# Side-chain replacements in a minibinder for tick dynein light chain

The starting design is a 74-residue minibinder that lays its first helix and third strand against dynein light chain from Ixodidae, the hard ticks. All structures and binding effects described here are computed predictions, not measurements.

Target sequence: MEDNTFEEGTFVVDEVSAIIKEAMETIIGGNIYQHSKVPQWTNTTVEHILGQLTKMNKPFKYIVTCVIMEKNGAGLHTATSCYWDNTTDGSCTVRWENKTMYCIVSVFGLAI

Starting binder sequence: DDDELIERAIRAAMEVIEAIAEEEGEDVDSMTMRVIAMEDNDDDDDDDDDDTLTVTLEVEINGFLYIILVAFKR

This is the structural model for those sequences.
């Protein structure tokens, strides 16, 4: 059992996933895939997430990746799923989708 | 030091993309990656230490192009 010394010294997946989900809904939620918008959406999503992660004031360097992909024409409801790995370096991946596209964001926390 | 962070970010992005490709039912036969942009978001010369490096990668998987943005604070 390892309850590390501070919450500020640990990668808290629930907080990170909440930041990711909020960014996805705010920036790309409700949109239809537009290839010309992908660079803007990707950049804005990453900047938002990194800004929010920095405000947590944890001793981590964060790496944020964002990929937006057009769907192959199958219409699905909007869904979100999370995958994470709770090792010494934390990671959290959130997959978001709507009828026209996927958005996948991963955050990696590297202890410093 | 930045090289290690970039390598980890690229590997993580590749794992995510491979997982999505497999979910779509595609075998990954080929994957190429190149850096197409690199931006240092140090927007002035004051003592602000918000030094964010943003790397834009173009990844081609089985003929499909994806844009991956990797950002981290140096």
């Amino acid at each position: 059992m390892e309850d590390n010394t501070f919450e500020e010294g640990t990668f808290v997946v629930d907080e990170v996933s909440a930041i990711i989900k909020e960014a996805m809904e705010t920036i790309i939620g409700g949109n239809i895939y537009q290839h010309s918008k992908v660079p803007q959406w990707t950049n804005t999503t990453v900047e938002h997430i990194l800004g929010q992660l920095t405000k947590m004031n944890k001793p981590f360097k964060y790496i944020v990746t964002c990929v937006i992909m057009e769907k192959n024409g199958a219409g699905l409801h909007t869904a979100t799923s999370c995958y994470w790995d709770n090792t010494t370096d934390g990671s959290c991946t959130v997959r978001w989708e709507n009828k026209t596209m996927y958005c996948i964001v991963s955050v990696f926390g590297l202890a410093i | 030091d930045d090289d290690e962070l970039i390598e980890r970010a690229i590997r993580a992005a590749m794992e995510v993309i491979e997982a999505i490709a497999e979910e779509e039912g595609e075998d990954v036969d080929s994957m190429t990656m190149r850096v197409i942009a690199m931006e240092d978001n140090d927007d002035d010369d004051d003592d602000d230490d918000d030094d964010t490096l943003t790397v834009t990668l173009e990844v081609e998987i089985n003929g499909f192009l994806y844009i991956i943005l990797v950002a981290f604070k140096r």

The binder's third strand pairs with a target strand through backbone hydrogen bonds, from binder Leu69 to target Cys66 and from binder Ala71 to target Val64. Its helix covers a largely nonpolar sheet surface that includes target Ile63, Val67, Met69, Ile104, Phe108 and Leu110. Every replacement is in the binder, and each mutant is compared with the parent, the best design up to that point.

## A13Q

A13Q is predicted to bind more tightly than the starting design and becomes the parent. In the binder helix, Ala13 only grazes target Thr65. Gln13 hydrogen-bonds to target Thr65 and the backbone of Ile104, and packs against Val67. Its length and amide tip appear to suit a site where polar groups lie among nonpolar side chains.

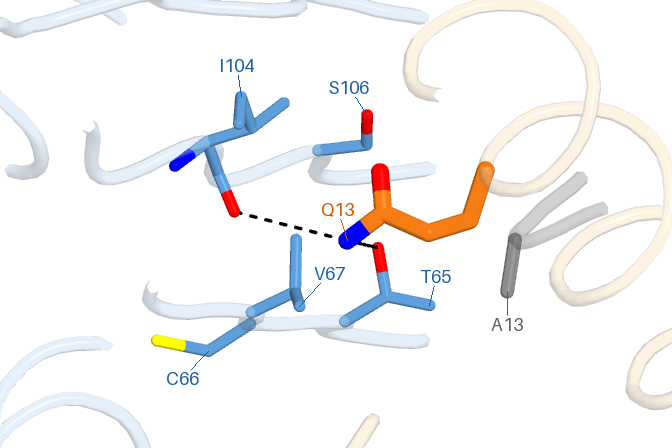
A13Q near target Thr65, Val67 and Ile104, with the old side chain gray, the new one orange and target residues blue. Here and below, any dashes link polar atoms that lie close in one sampled model; the text follows the consensus of the predictions, so the two can differ.

## Q13N+I67V

The computed effect of Q13N+I67V on binding is negative, and the parent stays. Asn13 keeps the hydrogen bond to target Thr65 but loses Val67 and the Ile104 backbone, probably because it is one methylene shorter. Binder strand position 67 makes only marginal contact with either side chain.

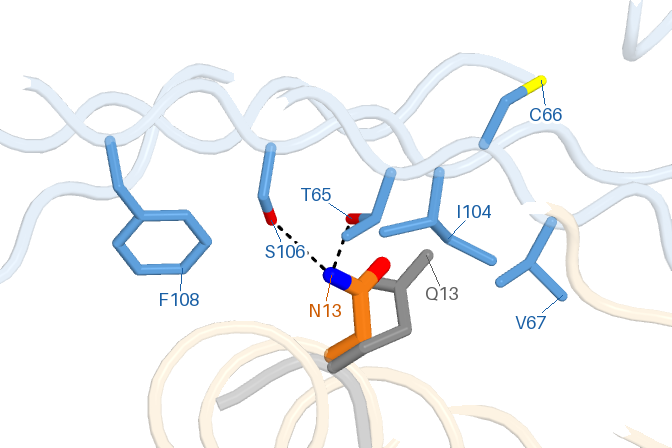
Q13N beside target Thr65, Val67 and Ile104.

## Q13A+E24L

Q13A+E24L is predicted to weaken binding and is dropped. Ala13 gives up the glutamine's contacts. Farther along the binder helix, Leu24 cannot reproduce the hydrogen bond from Glu24 to target Tyr102 and only brushes target Met69. Either loss could contribute.

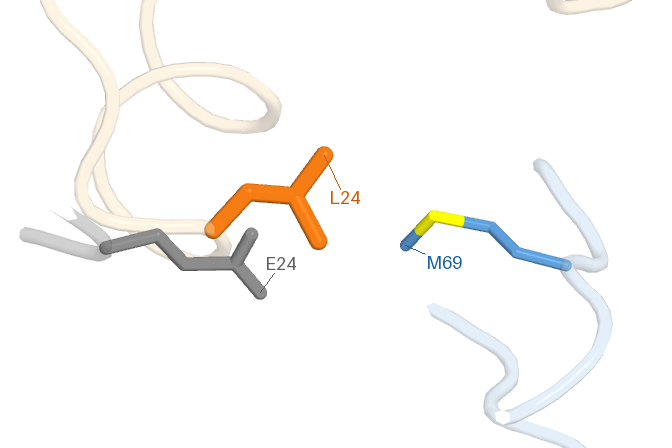
E24L near target Met69, with the old binder superimposed on the new pose.

## F72L+K73L

F72L+K73L is expected to bind more tightly and becomes the parent. On the binder strand, Leu72 retains the phenylalanine's packing against target Ile63 but not Lys61. Leu73, like the lysine, contacts target Leu50, and it adds packing and a backbone hydrogen bond with target Tyr62. The longer strand pairing is a plausible source of the gain, although neither replacement is tested alone.

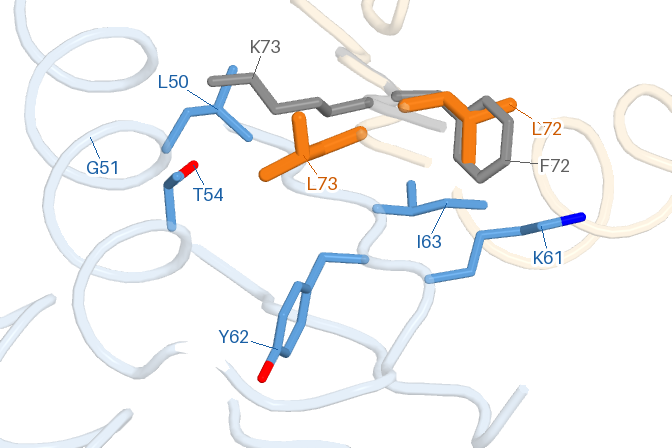
F72L and K73L beside target Leu50, Lys61, Tyr62 and Ile63.

## A9F+E24D+L73Y

For A9F+E24D+L73Y, the computed outcome is strongly negative, and the parent stands. Helix residue Phe9 adds target Ile63 to the alanine's contact with Phe108. Asp24 hydrogen-bonds to target Tyr102, whereas Glu24 has no stable contact in this parent. Tyr73 keeps the backbone bond but trades packing on target Leu50 and Tyr62 for Thr54. The new rings may be too bulky for their sites.

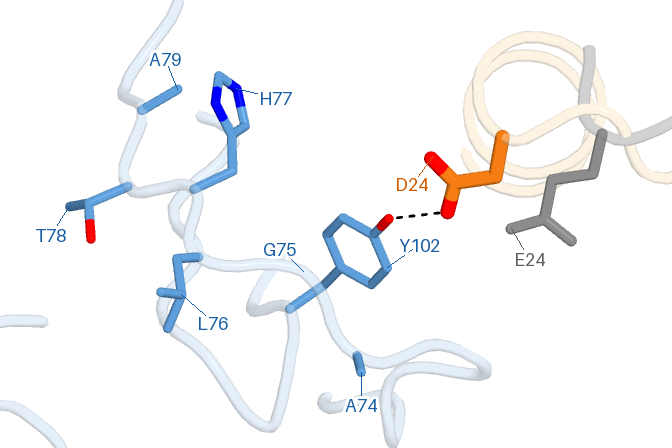
E24D near target Tyr102 and the segment from Ala74 to Ala79.

## I6M+F64A

I6M+F64A is predicted to leave binding about unchanged and is not kept. Binder helix position 6 only skims target Ile63 before and after, and trimming strand residue Phe64 removes a marginal contact with target Asn72. Both positions appear peripheral.

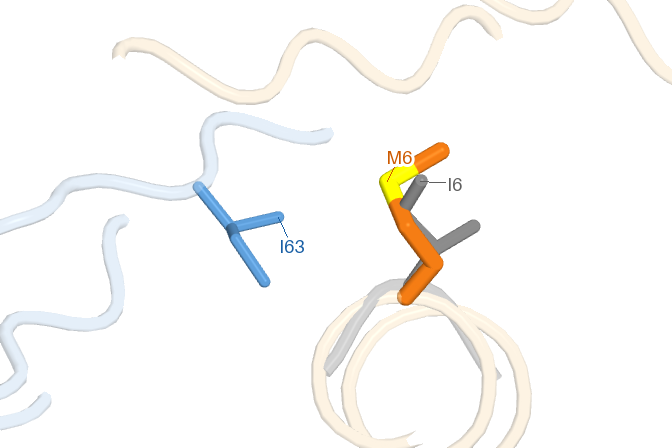
I6M beside target Ile63.

## L5I+E15Y+L73I

L5I+E15Y+L73I is expected to bind more loosely, so the parent is retained. In the binder helix, Ile5 preserves packing on target Ile63 and Leu110, and position 15 remains without steady contact. Ile73 keeps the backbone bond and target Leu50 but no longer packs against Tyr62, suggesting that branching next to the backbone fits less well here.

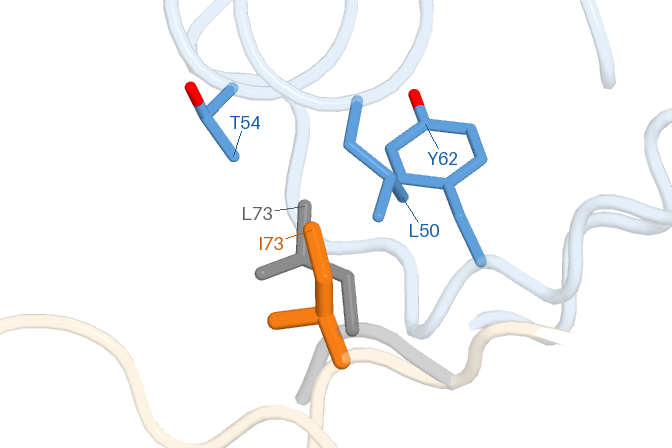
L73I among target Leu50, Thr54 and Tyr62.

## L69Y+V70H

The computed effect of L69Y+V70H is strongly unfavorable, and it is discarded. In the parent, binder Leu69 packs against Thr42, Asn43 and Val46 of a target helix. Tyr69 touches them only lightly and loses the backbone bond to target Cys66, while His70 retains the valine's contact with target Thr65. Binder Leu73 also loses its packing, so a ring wedged beside the target helix may be disturbing the whole strand.

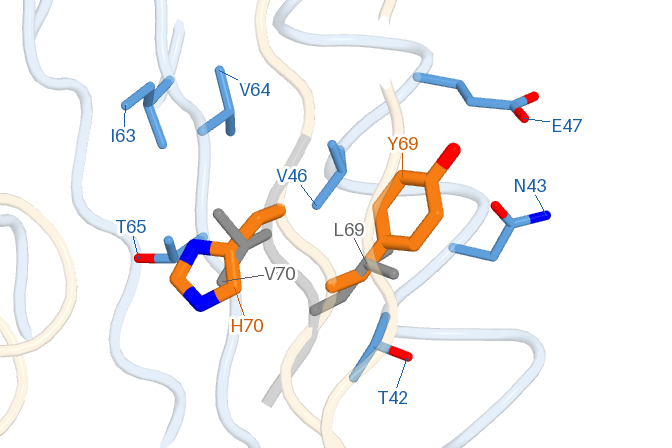
L69Y and V70H near target Thr42, Asn43, Val46 and Thr65.

## V16N+D50R

V16N+D50R is predicted to strengthen binding and is carried forward. Helix residue Asn16 packs on target Ile104, as valine does. In a binder loop, Asp50 has no steady contact, but Arg50 forms a salt bridge and a hydrogen bond with target Glu47 and packs on Leu50 and Thr54. A long, positive side chain near this acidic residue is the likelier contributor.

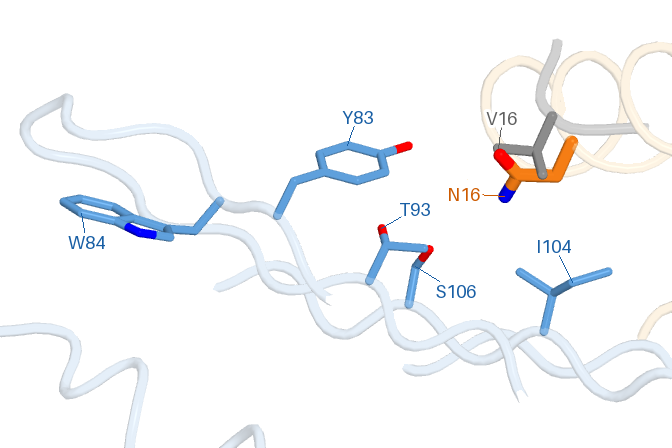
V16N near target Thr93, Ile104 and Ser106.

## A9F+E24Q+L69H

A9F+E24Q+L69H is expected to bind far more loosely and is set aside. Phe9 extends its packing to target Ile63 and Thr65. His69 keeps the leucine's packing and hydrogen-bonds to target Asn43, but loses a bond to Thr65. However, the binder shifts: Gln24 lacks the bonds that Glu24 makes to target Asn72 and Tyr102 in this parent, and binder Gln13 loses target Val67 and Ile104. Local gains apparently cannot offset this displacement.

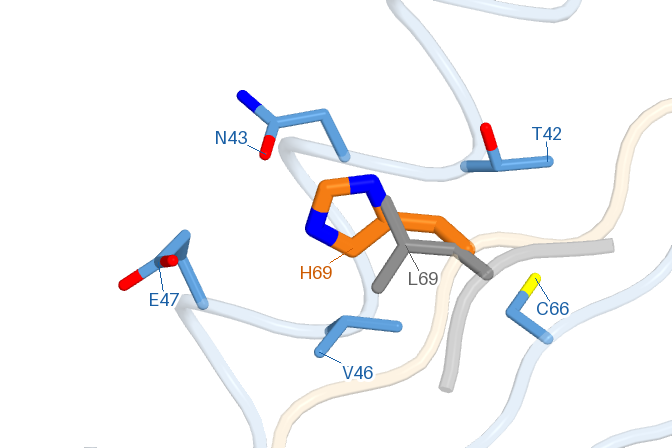
L69H beside target Thr42, Asn43, Val46 and Cys66.

## L5E+D40F+D47Y

The computed outcome for L5E+D40F+D47Y is positive, making it the parent. Glu5 keeps the leucine's contact with target Leu110 but not Ile63, and position 40 in the binder's first strand remains without steady contact. Loop residue Tyr47 packs on target Thr54, which the aspartate does not, and binder Arg50 now hydrogen-bonds to the backbone of target Phe60. Better seating of the loop may explain the gain.

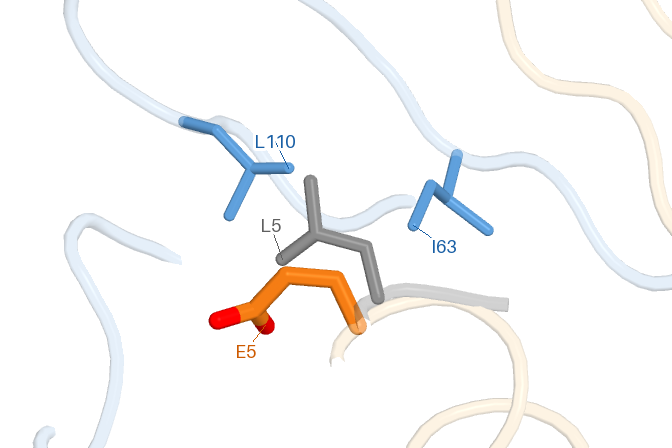
L5E beside target Ile63 and Leu110.

## I20V+I67Y

I20V+I67Y is predicted to have little effect on binding, and the parent stays. The smaller Val20 in the binder helix keeps target Met69 and Tyr102 but loses Arg95 and Ile104. Tyr67 reaches target Val38 and Pro39, beyond the isoleucine's range. These changes may cancel, or both may be minor.

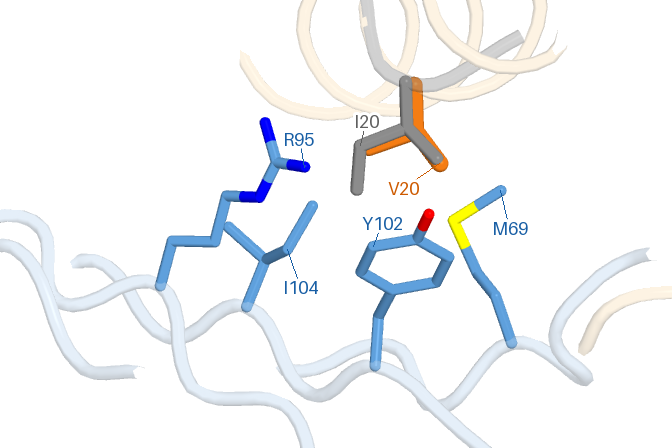
I20V among target Met69, Arg95, Tyr102 and Ile104.

## I6L+Q13L+L73F

I6L+Q13L+L73F is expected to bind far more weakly and is dropped. No reliable bound arrangement emerges, so contacts cannot explain the result. Chemically, Leu13 cannot make the glutamine's side-chain hydrogen bonds, and Phe73 brings a ring to the site between target Leu50 and Tyr62. Position 6 is only a marginal contact in the parent.

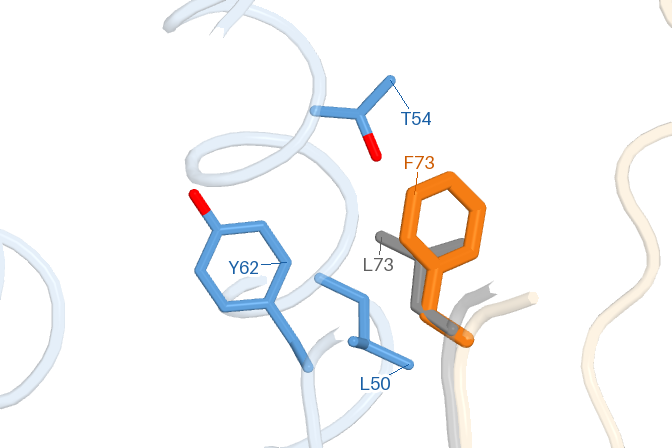
L73F with target Leu50, Thr54 and Tyr62.

## A9F+D48S+L73Y

The computed effect of A9F+D48S+L73Y is strongly negative, leaving the parent in place. Phe9 again adds target Ile63, while loop residue Ser48 loses the aspartate's contact with target Thr54. Tyr73 retains target Tyr62 but exchanges Leu50 for Thr54. Rings at binder positions 9 and 73 recur in mutants with poor predictions, though neither is isolated.

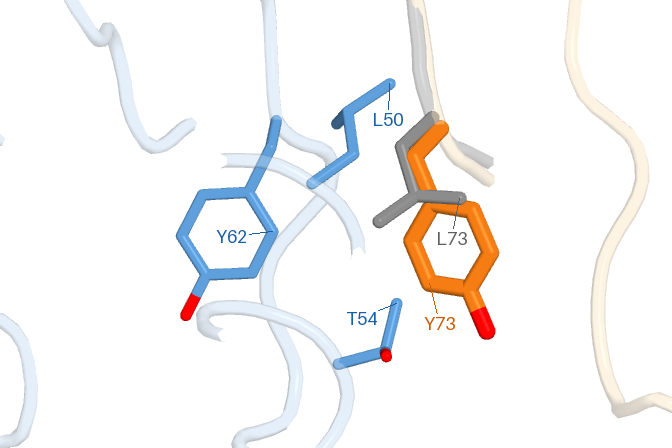
L73Y near target Leu50, Thr54 and Tyr62.

## Q13A+N16G+R50G

Q13A+N16G+R50G is predicted to weaken binding greatly and is not kept. Ala13 loses the glutamine's hydrogen bonds and packing, Gly16 leaves target Ile104, and Gly50 loses the bond to the target Phe60 backbone. Glycine may also destabilize the binder helix.

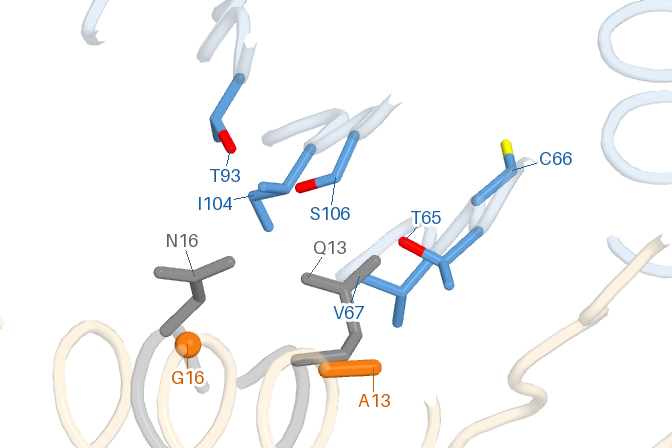
Q13A and N16G near target Thr65, Val67 and Ile104.

## I20V+D48G+R74N

I20V+D48G+R74N is expected to bind more tightly and becomes the parent. Val20 loses target Ile104 but keeps Met69, Arg95 and Tyr102. Gly48 largely releases target Thr54, and its binder neighbor Tyr47 settles on target Leu50 and Gly51, perhaps helped by a more flexible loop. At the binder's C-terminus, Asn74 hydrogen-bonds to target Lys61, which the like-charged arginine scarcely touches. Since I20V brings no predicted gain alongside I67Y, the other replacements are the likelier contributors.

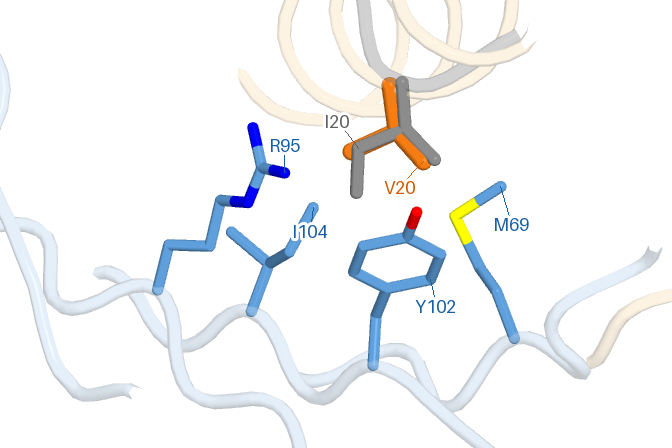
I20V beside target Met69, Arg95, Tyr102 and Ile104.

## I17F+Y47F

The computed outcome for I17F+Y47F is negative, and the parent stands. Helix residue Phe17 packs on target Val67 and Met69, just as isoleucine does. Phe47 keeps target Leu50 and Gly51 and adds Glu47, while binder Glu24 loses its packing on target Asn72. These small differences do not clearly explain the result.

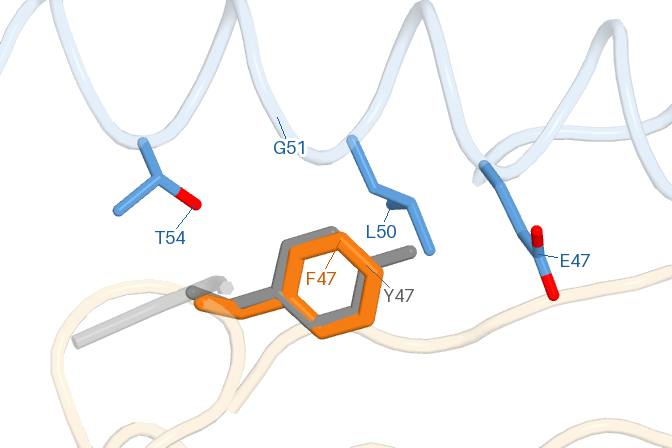
Y47F beside target Glu47, Leu50, Gly51 and Thr54.

## The final design

The best design is the I20V+D48G+R74N mutant, which also inherits A13Q, F72L+K73L, V16N+D50R and L5E+D40F+D47Y. It is predicted to bind far better than the start, with a confidently modelled interface.

Final binder sequence: DDDEEIERAIRAQMENIEAVAEEEGEDVDSMTMRVIAMEFNDDDDDYGDRDTLTVTLEVEINGFLYIILVALLN

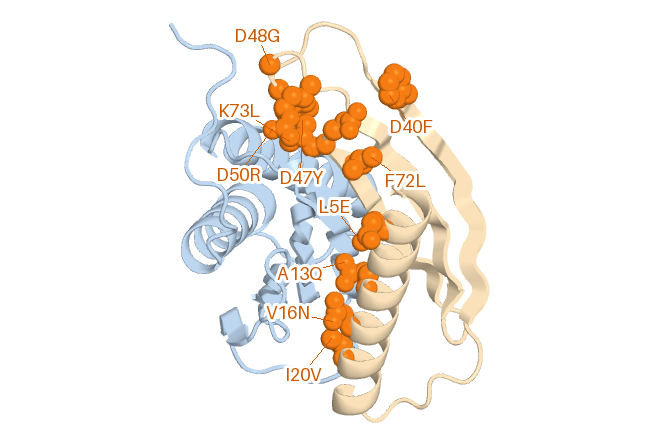
The final complex, with the target pale blue, the binder pale orange and side chains that differ from the start shown as orange spheres.

## What the predictions favor

The predictions favor a binder strand paired with target Tyr62, Val64 and Cys66. Leucine suits binder position 69, against target Thr42, Asn43 and Val46, and position 73, against target Leu50 and Tyr62.

On the binder helix, the best-supported choice is Gln13, long enough to hydrogen-bond to both target Thr65 and the Ile104 backbone. Small Ala9 faces target Phe108, and aliphatic residues at 17 and 20 cover target Val67 and Met69. At the edge, binder Glu23 pairs with target Arg95, and binder Glu24 bonds to target Asn72 and Tyr102. Binder Tyr47, Arg50 and Asn74 extend the interface to target Leu50, Phe60 and Lys61, respectively.

The predictions argue against shorter or nonpolar side chains at binder position 13, rings at 9, 69 or 73, and isoleucine at 73. These cautions rest mostly on combined replacements, so individual effects remain uncertain.